The target is a glutaredoxin domain-containing protein from Alphaproteobacteria.

Target sequence: MGVEIYTKDSCMFCKKAKEMFQENGIPYQEHDVSTVAKFKAMQDRITGAKTVPQIIIDGHLIGGFEVLDAHKEAIFAKLKKTRASG

Starting nanobody, numbered sequentially along the chain: EVQLQASGGGFVQPGGSLRLSCAASGYAFDFLSMGWFRQAPGKEREFVSAIDSDEPPRTYYADSVKGRFTISRDNSKNTVYLQMNSLRAEDTATYYCAPAVFSGGRWRGGEYAYWGQGTQVTVSS

Co-folded model of the target and the binder:
């Protein structure tokens, strides 16, 4: 399913996460969870999530911005390999 | 659903061995560094060992366990392991696994909040 990012309005780390994917040319689906109901829906999918952003790749959880940033070289190298068309 | 399930603990005499396992369901395991942490009653949780996601992976150990513990991973099973040899009374703790980050010169659990129940290791004569 590709990359999904859960975000809120006025969230600095959400902006940084989106910019990171944009700068690497990796498309993503954004899920705005700025309302209580939408935030709760995110928590139903990602048990224990307390913050945004939350990053999911191919249906599997990476984590929040700290985890994404700490592993960014490996993550984007792997994503670019699977998306290379020659 | 996202889950971290540590197992393999038990009671053992000093000098004995145990092997811990941690199944990480729902995580993008192949992308993540994984770590073992432990907490004895009344103490703060401390770093034990980490393994990164490189090929081959690099391994990291707290000084107190170097030479005695070996971390490994099996990406096909989304599982990280900790082989514990030459166990000592001071290794007695609840052991937890989690995705790990290296930040500020130290290994710690990532910001994702749920640590699970852990597995108890008791080393007693």
């Amino acid at each position: 399913m590709g990359v999904e990012i859960y975000t809120k309005d006025s969230c600095m780390f959400c902006k940084k996460a989106k910019e990171m994917f944009q700068e690497n040319g990796i498309p993503y689906q954004e899920h705005d969870v700025s309302t209580v109901a939408k935030f709760k829906a995110m928590q139903d999918r990602i048990t224990g999530a307390k913050t945004v952003p939350q990053i999911i790749i191919d249906g599997h959880l990476i984590g929040g911005f700290e985890v994404l940033d700490a592993h960014k070289e490996a993550i984007f190298a792997k994503l670019k390999k699977t998306r290379a068309s020659g | 659903e996202v889950q971290l399930q540590a197992s393999g603990g038990g009671f053992v005499q000093p000098g004995g061995s145990l092997r811990l396992s941690c199944a990480a369901s729902g995580y993008a395991f192949d992308f993540l560094s994984m770590g073992w942490f432990r907490q004895a009653p009344g103490k703060e949780r401390e770093f034990v060992s980490a393994i990164d996601s490189d090929e081959p992976p690099r391994t990291y150990y707290a000084d107190s366990v170097k030479g005695r513990f070996t971390i490994s991973r099996d990406n096909s099973k989304n599982t990280v392991y900790l082989q514990m040899n030459s166990l000592r009374a001071e290794d007695t703790a609840t052991y937890y696994c989690a995705p790990a980050v290296f930040s500020g010169g130290r290994w710690r659990g990532g910001e994702y909040a749920y640590w699970g129940q852990g597995t108890q290791v008791t080393v007693s004569s």

All structures and binding effects here are computed predictions, and none has been measured in an experiment.

Problem: What happens to affinity for the target when R108P is introduced into the binder?

Solution: Predicted affinity falls. R108, in CDR3, forms a salt bridge with target E66. Proline has no charge to offer and makes no lasting contact, and the binder shifts position. The lost charge pair is a likely cause, though proline may also constrain the loop. The starting nanobody remains the working design.

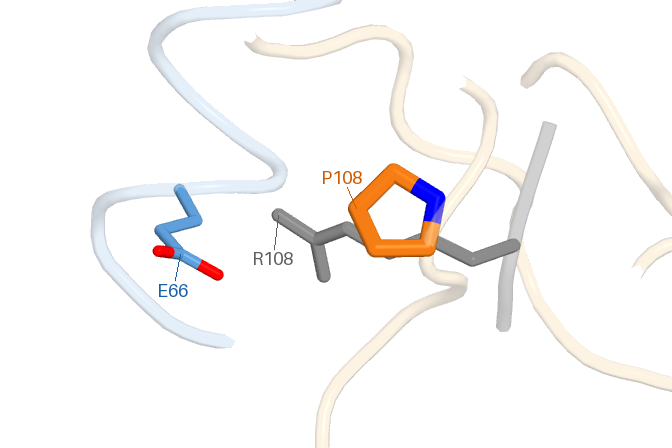
R108P beside target E66, with the old side chain in gray, the new one in orange and target residues in blue. The close-ups each come from a single predicted structure, whose polar contacts are dashed; the text counts only contacts that most of the models share.

Problem: Is binding to the target preserved in the Y27R variant?

Solution: No, predicted binding is sharply reduced. Y27, in CDR1, rests against L61 on a target strand, while the arginine variant has no reliable placement on the target. A flexible, charged side chain is probably a poor stand-in for an aromatic ring against leucine.

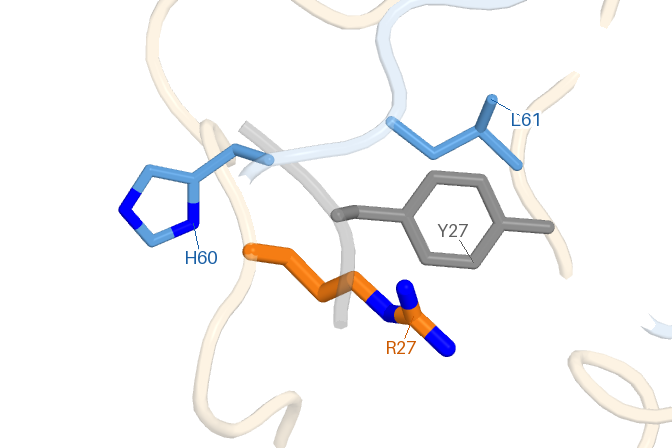
Y27R near target H60 and L61.

Problem: Is binding diminished in the variant combining F31R and G110R?

Solution: Yes, greatly diminished in the prediction, with no dependable bound arrangement. F31, in CDR1, lies against target I62, I75 and K78, and G110, in CDR3, grazes target E66 and V67. A positive charge among two isoleucines and a lysine looks unfavorable, but either substitution could be responsible.

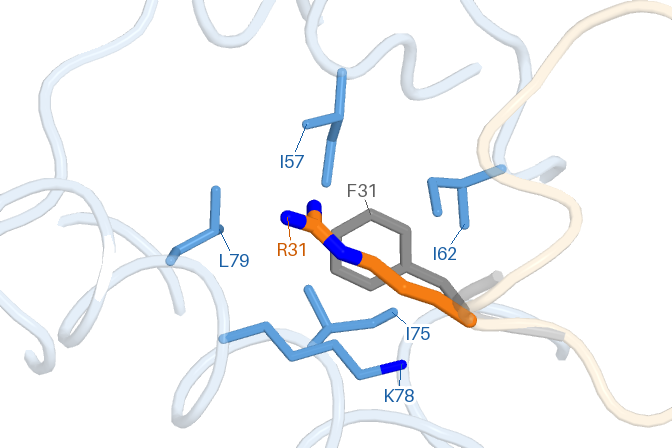
F31R, overlaid on the earlier pose, with target I62, I75 and K78.

Problem: Does the variant with M34W and Y112G hold on to the target more tightly?

Solution: Seemingly not; its modelled grip stays similar. CDR1 position 34 has no stable target contact as either residue. In CDR3, Y112 leans on target G48, A49 and L61, whereas glycine only brushes G48. The ring may be dispensable, unless the tryptophan offsets its loss. Neither substitution is kept.

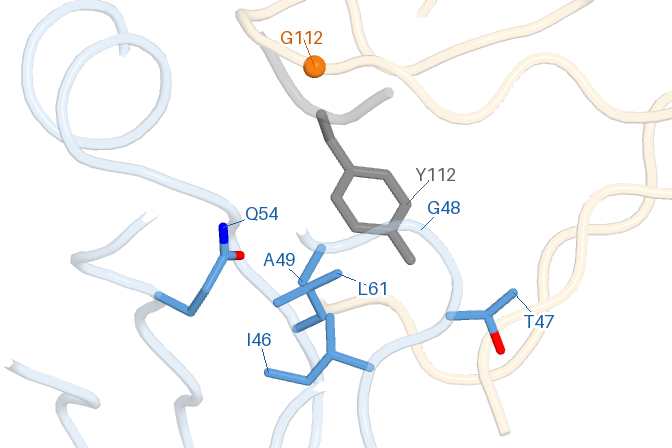
Y112G near target G48, A49 and L61.

Problem: The L32V variant and the working design bind the target about equally. True or false?

Solution: False; the variant is predicted to bind worse. L32, in CDR1, only lightly touches target L61, I62, V67 and H71, yet valine leaves the binding orientation uncertain. Such faint contacts explain little, though leucine's shape may help support the loop.

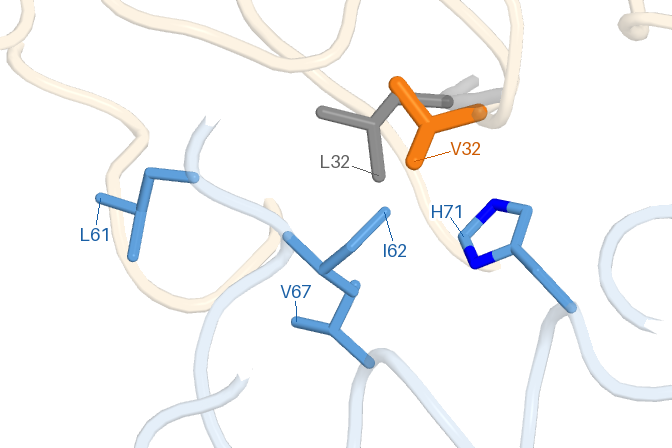
L32V with target L61, I62, V67 and H71.

Problem: Gain, loss or no change from A28N?

Solution: A large predicted loss. A28, in CDR1, nestles against target H60 and I62 and makes a backbone-to-backbone hydrogen bond with target L61. With asparagine, no convincing complex emerges. A polar amide may be hard to accommodate in this close, partly nonpolar contact.

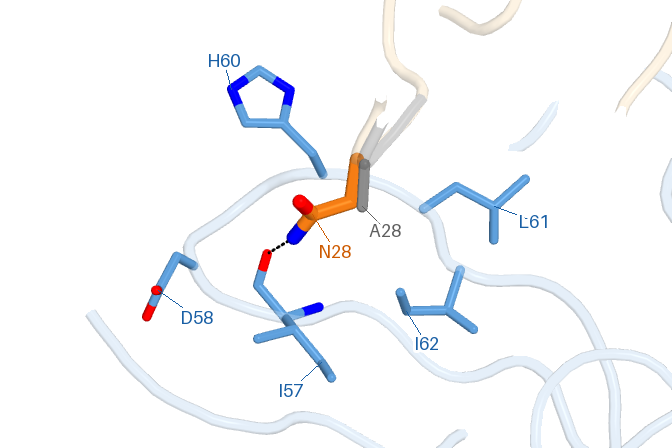
A28N beside target H60, L61 and I62.

Problem: What happens to affinity when L32F and S33T are introduced together?

Solution: Computed affinity falls steeply, and the binder has no reliable position. The original L32 skims the target, while its CDR1 neighbor S33 sits against target H71 and hydrogen-bonds to it through both backbone and side chain. Both replacements add bulk and could crowd this spot, but their effects cannot be separated.

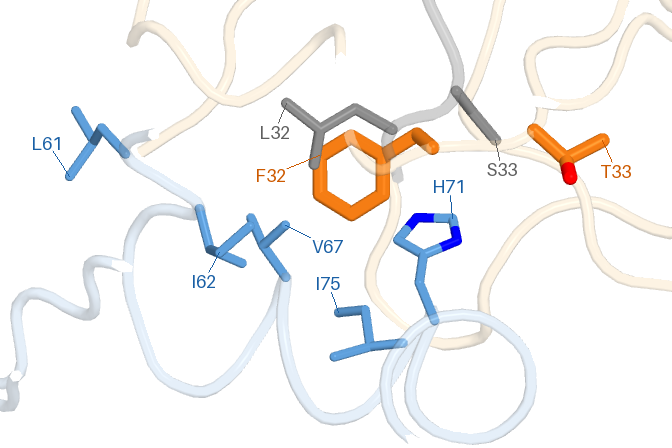
L32F and S33T near target I62, V67 and H71.

Problem: Is binding preserved in the G26Y variant?

Solution: Yes, essentially preserved in the model, although the binder docks differently. G26, in CDR1, shares a backbone hydrogen bond with target L61. Tyrosine gives that up and just grazes target I62. The new arrangement may compensate, but it offers no advantage, so glycine stays.

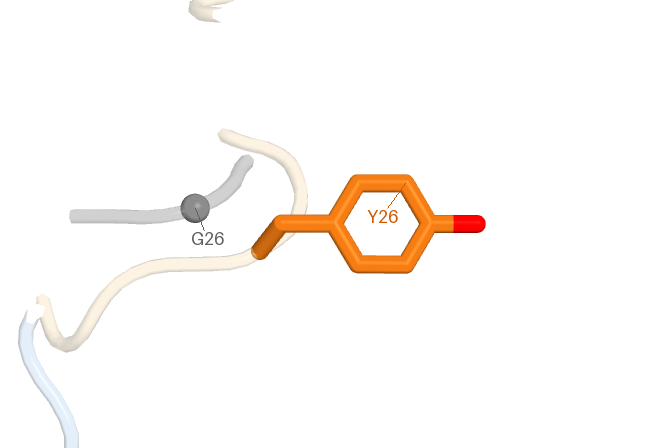
G26Y, with the old binder overlaid on the new pose and no target residue near enough to draw.

Problem: Is binding diminished in the Y112F variant?

Solution: No, it is predicted to be undiminished. Without its hydroxyl, the ring keeps target L61 and trades G48 and A49 for G63. Binder Y114 picks up target T47, while the backbone of binder D30 loses a hydrogen bond to target K78. These exchanges appear to cancel, and the working design is unchanged.

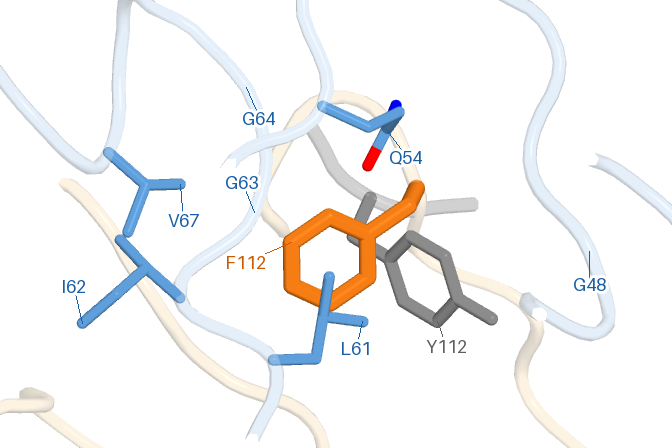
Y112F with target G48, L61 and G63.

Problem: Does the A28I variant hold on to the target more tightly?

Solution: Seemingly not; its predicted grip loosens drastically. Alanine's contacts with target H60, L61 and I62 give way to an uncertain docking. Isoleucine is nonpolar, so polarity cannot be the only hazard here. Its branch right next to the backbone may obstruct the hydrogen bond to L61.

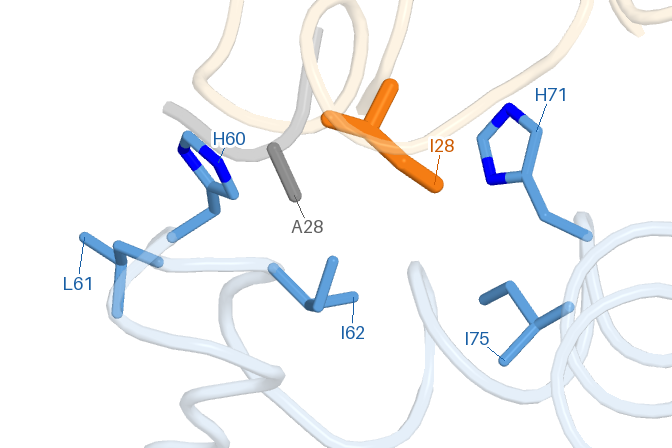
A28I beside target H60, L61 and I62.

Problem: The G26L variant and the working design bind about equally. True or false?

Solution: False; the variant is expected to bind far worse, with no trustworthy pose. As with tyrosine, glycine's backbone bond to target L61 is no longer seen, suggesting that this arrangement favors having no side chain here. The contacts do not reveal why only tyrosine finds an alternative.

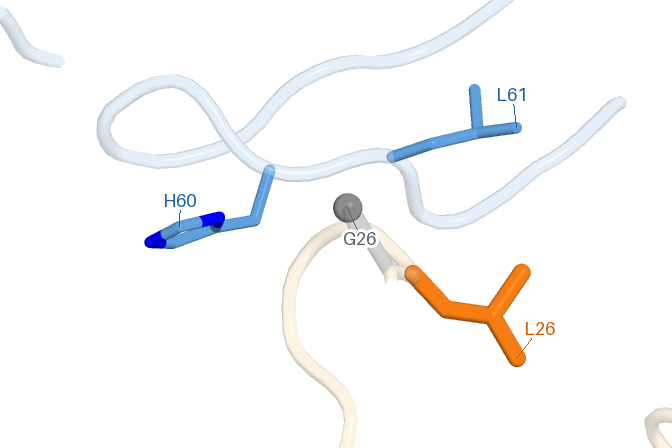
G26L, overlaid on the earlier pose, near target H60 and L61.

Problem: Gain, loss or no change from F31L?

Solution: A predicted gain. Leucine keeps phenylalanine's contacts with target I75 and K78 and exchanges I62 for A74, so its partners all lie on a helix. A smaller, still hydrophobic side chain may fit that surface better, even though binder D30 loses its backbone bond to K78. This variant becomes the working design.

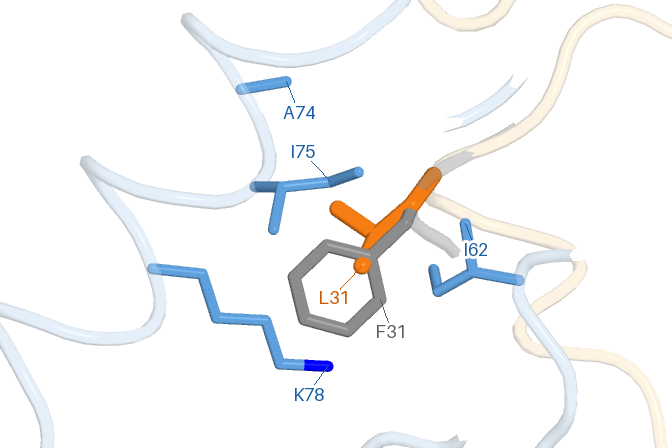
F31L with target I62, A74, I75 and K78.

Problem: What happens to affinity when Y112G alone is introduced into the working design?

Solution: Predicted affinity rises. With L31 in place, Y112 only skims target G48 and T51, so there is little to lose. Glycine still brushes G48, and binder framework residue V2 gains a backbone hydrogen bond to target T47. Removing the ring may let the binder settle against this loop. The earlier neutral result had F31 and M34W, so context seems to matter. Y112G is carried forward.

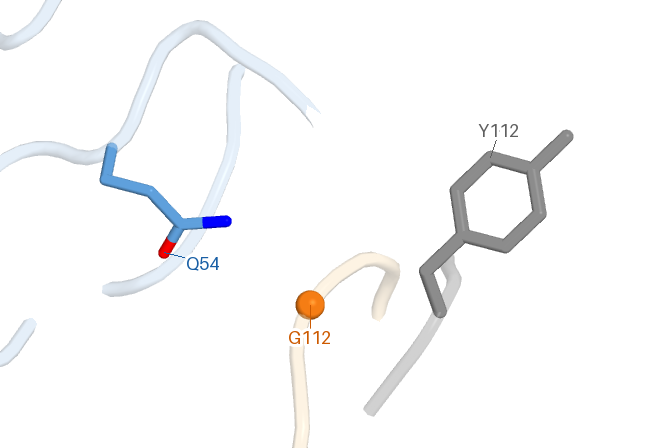
Y112G near target Q54, with the old binder overlaid on the new pose.

Problem: Is binding preserved in the G110F variant?

Solution: No, it is reduced in the prediction. Glycine hardly reaches target V67, whereas phenylalanine presses on both G63 and V67. Binder A28 also gains target I62, and binder E111 no longer sits near the like-charged target E66. Against this, V2 loses its bond to target T47. The contacts do not readily account for the decline, and G110F is dropped.

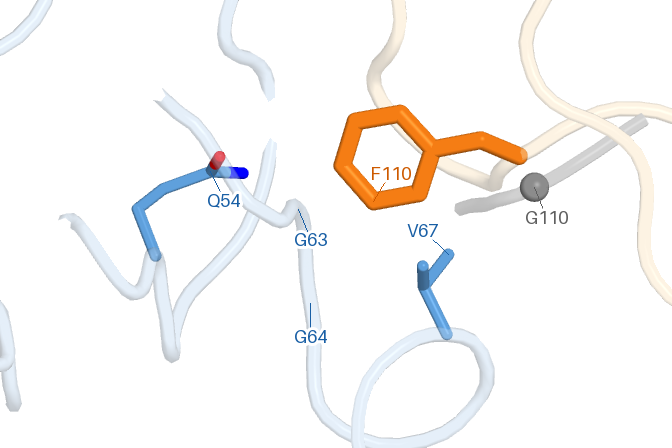
G110F beside target G63 and V67.

Problem: Is binding diminished in the variant combining E55D and G110D?

Solution: No; modelled binding is enhanced. Position 55, in CDR2, makes no persistent target contact before or after. D110 rests on target V67, binder G112 gains a backbone bond with target K50, and binder V2 meets target I46. Binder V2 and Y114 lose their contacts with target T47.

The repulsion between binder E111 and target E66 also disappears, but it did so with G110F too. The new backbone bond may therefore matter more, though neither substitution can be credited alone. Both join the working design.

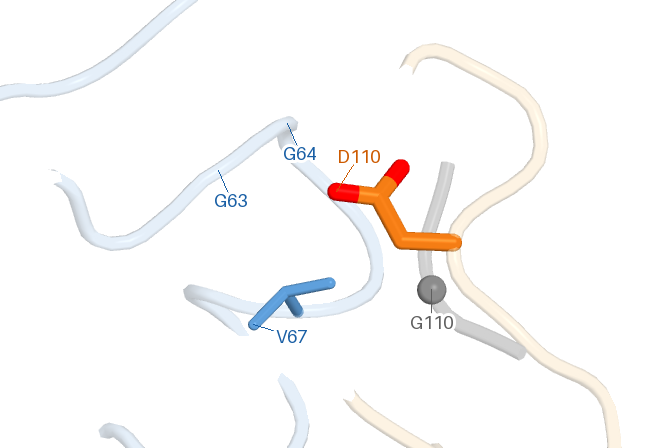
G110D beside target G63 and V67.

Problem: Does the Y27L variant hold on to the target more tightly?

Solution: Seemingly not; its computed grip is much weaker. Leucine still touches target L61, and binder V101 gains target E66, while binder V2 loses target I46. These modest changes hardly explain so large a drop. Taken with Y27R, the result suggests that tyrosine's ring helps shape CDR1, so it is retained.

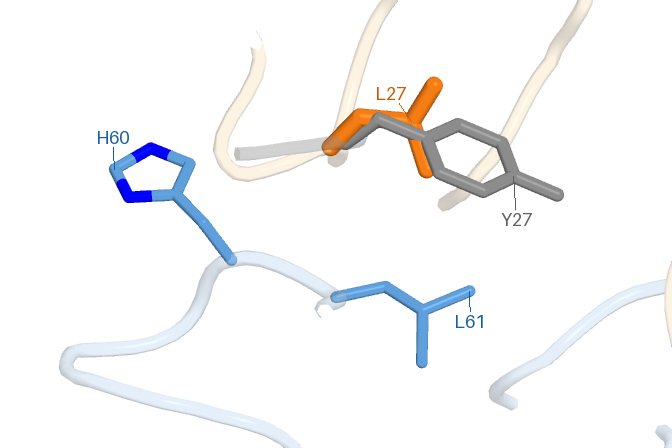
Y27L near target H60 and L61.

Problem: The A28L variant and the working design bind about equally. True or false?

Solution: True, about equally by prediction. Leucine retains alanine's contact with target H60 and the backbone bond to L61, and adds I62, while binder L31 regains target I75. Size alone thus seems not to be the obstacle. Leucine is nonpolar and branches farther out than isoleucine, although the working design has also changed since A28N and A28I. With no clear benefit, alanine stays.

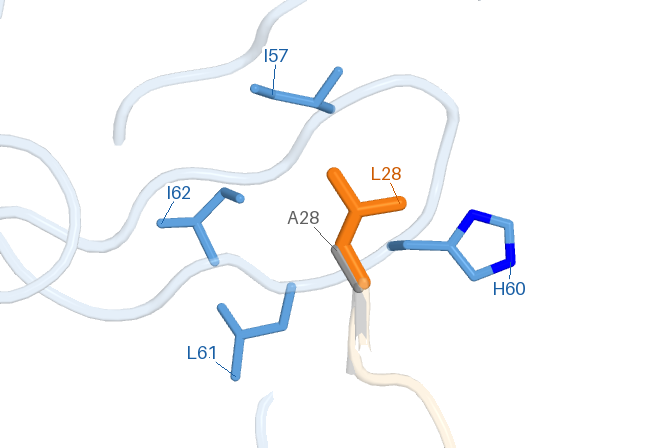
A28L with target H60, L61 and I62.

Problem: Gain, loss or no change from G112N?

Solution: A gain, according to the model. Glycine offers a backbone bond with target K50. Asparagine lies against target A49 and bonds to it backbone to backbone, while its amide hydrogen-bonds to the backbones of target K50 and T51 and to the T51 side chain. A compact polar group seems well matched to this loop.

Elsewhere, binder D30 forms a salt bridge with target K78, and binder A28 and L31 contact target I62. These gains apparently outweigh the packing lost by binder L32, D110 and Y114 on target H71, V67 and G48, respectively. G112N is kept.

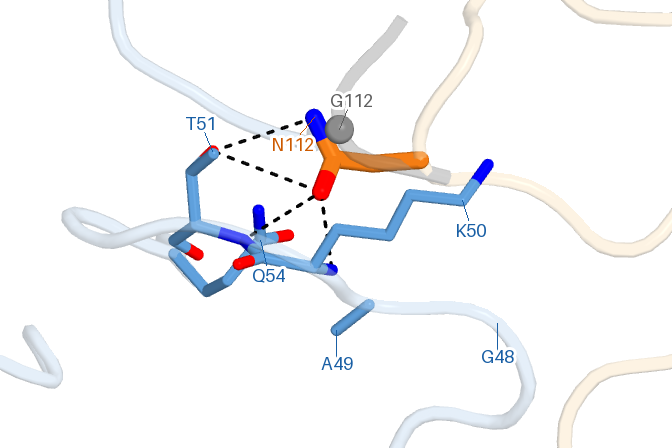
G112N with target A49, K50 and T51.

The best design overall carries F31L, E55D, G110D and Y112N. It is predicted to bind far better than the starting nanobody, with a confidently modelled interface.

Final sequence: EVQLQASGGGFVQPGGSLRLSCAASGYAFDLLSMGWFRQAPGKEREFVSAIDSDDPPRTYYADSVKGRFTISRDNSKNTVYLQMNSLRAEDTATYYCAPAVFSGGRWRGDENAYWGQGTQVTVSS

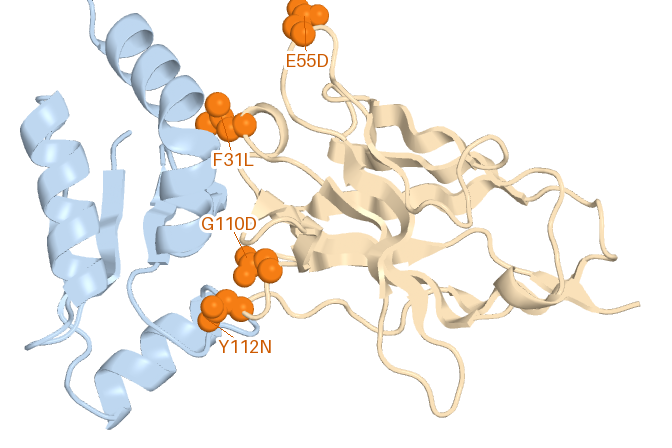
The final complex, with the target in pale blue, the binder in pale orange and side chains that differ from the start as orange spheres.

For this target, the predictions favor a CDR1 that lies closely along the H60 to I62 strand. Binder G26 and A28 supply backbone bonds to target L61, with tyrosine preferred between them. Position 28 takes alanine or, at least in the later design, leucine. Leucine suits position 31 against target I62, I75 and K78, and is also favored at 32. Alongside, binder S33 hydrogen-bonds to target H71 and binder D30 pairs with target K78.

In CDR3, the predictions favor arginine at 108 opposite target E66, which binder S103 also engages, and a small polar asparagine at 112 for the target's A49 to T51 loop. Binder V101 covers target V67 and A70. Aspartate at 110 is supported only in combination with E55D.

The substitutions to avoid, by these predictions, are leucine at 26, arginine or leucine at 27, asparagine or isoleucine at 28, valine at 32, proline at 108 and phenylalanine at 110, along with the pairs F31R with G110R and L32F with S33T. Extra hydrophobic contact alone brings no predicted gain at 28 or 110.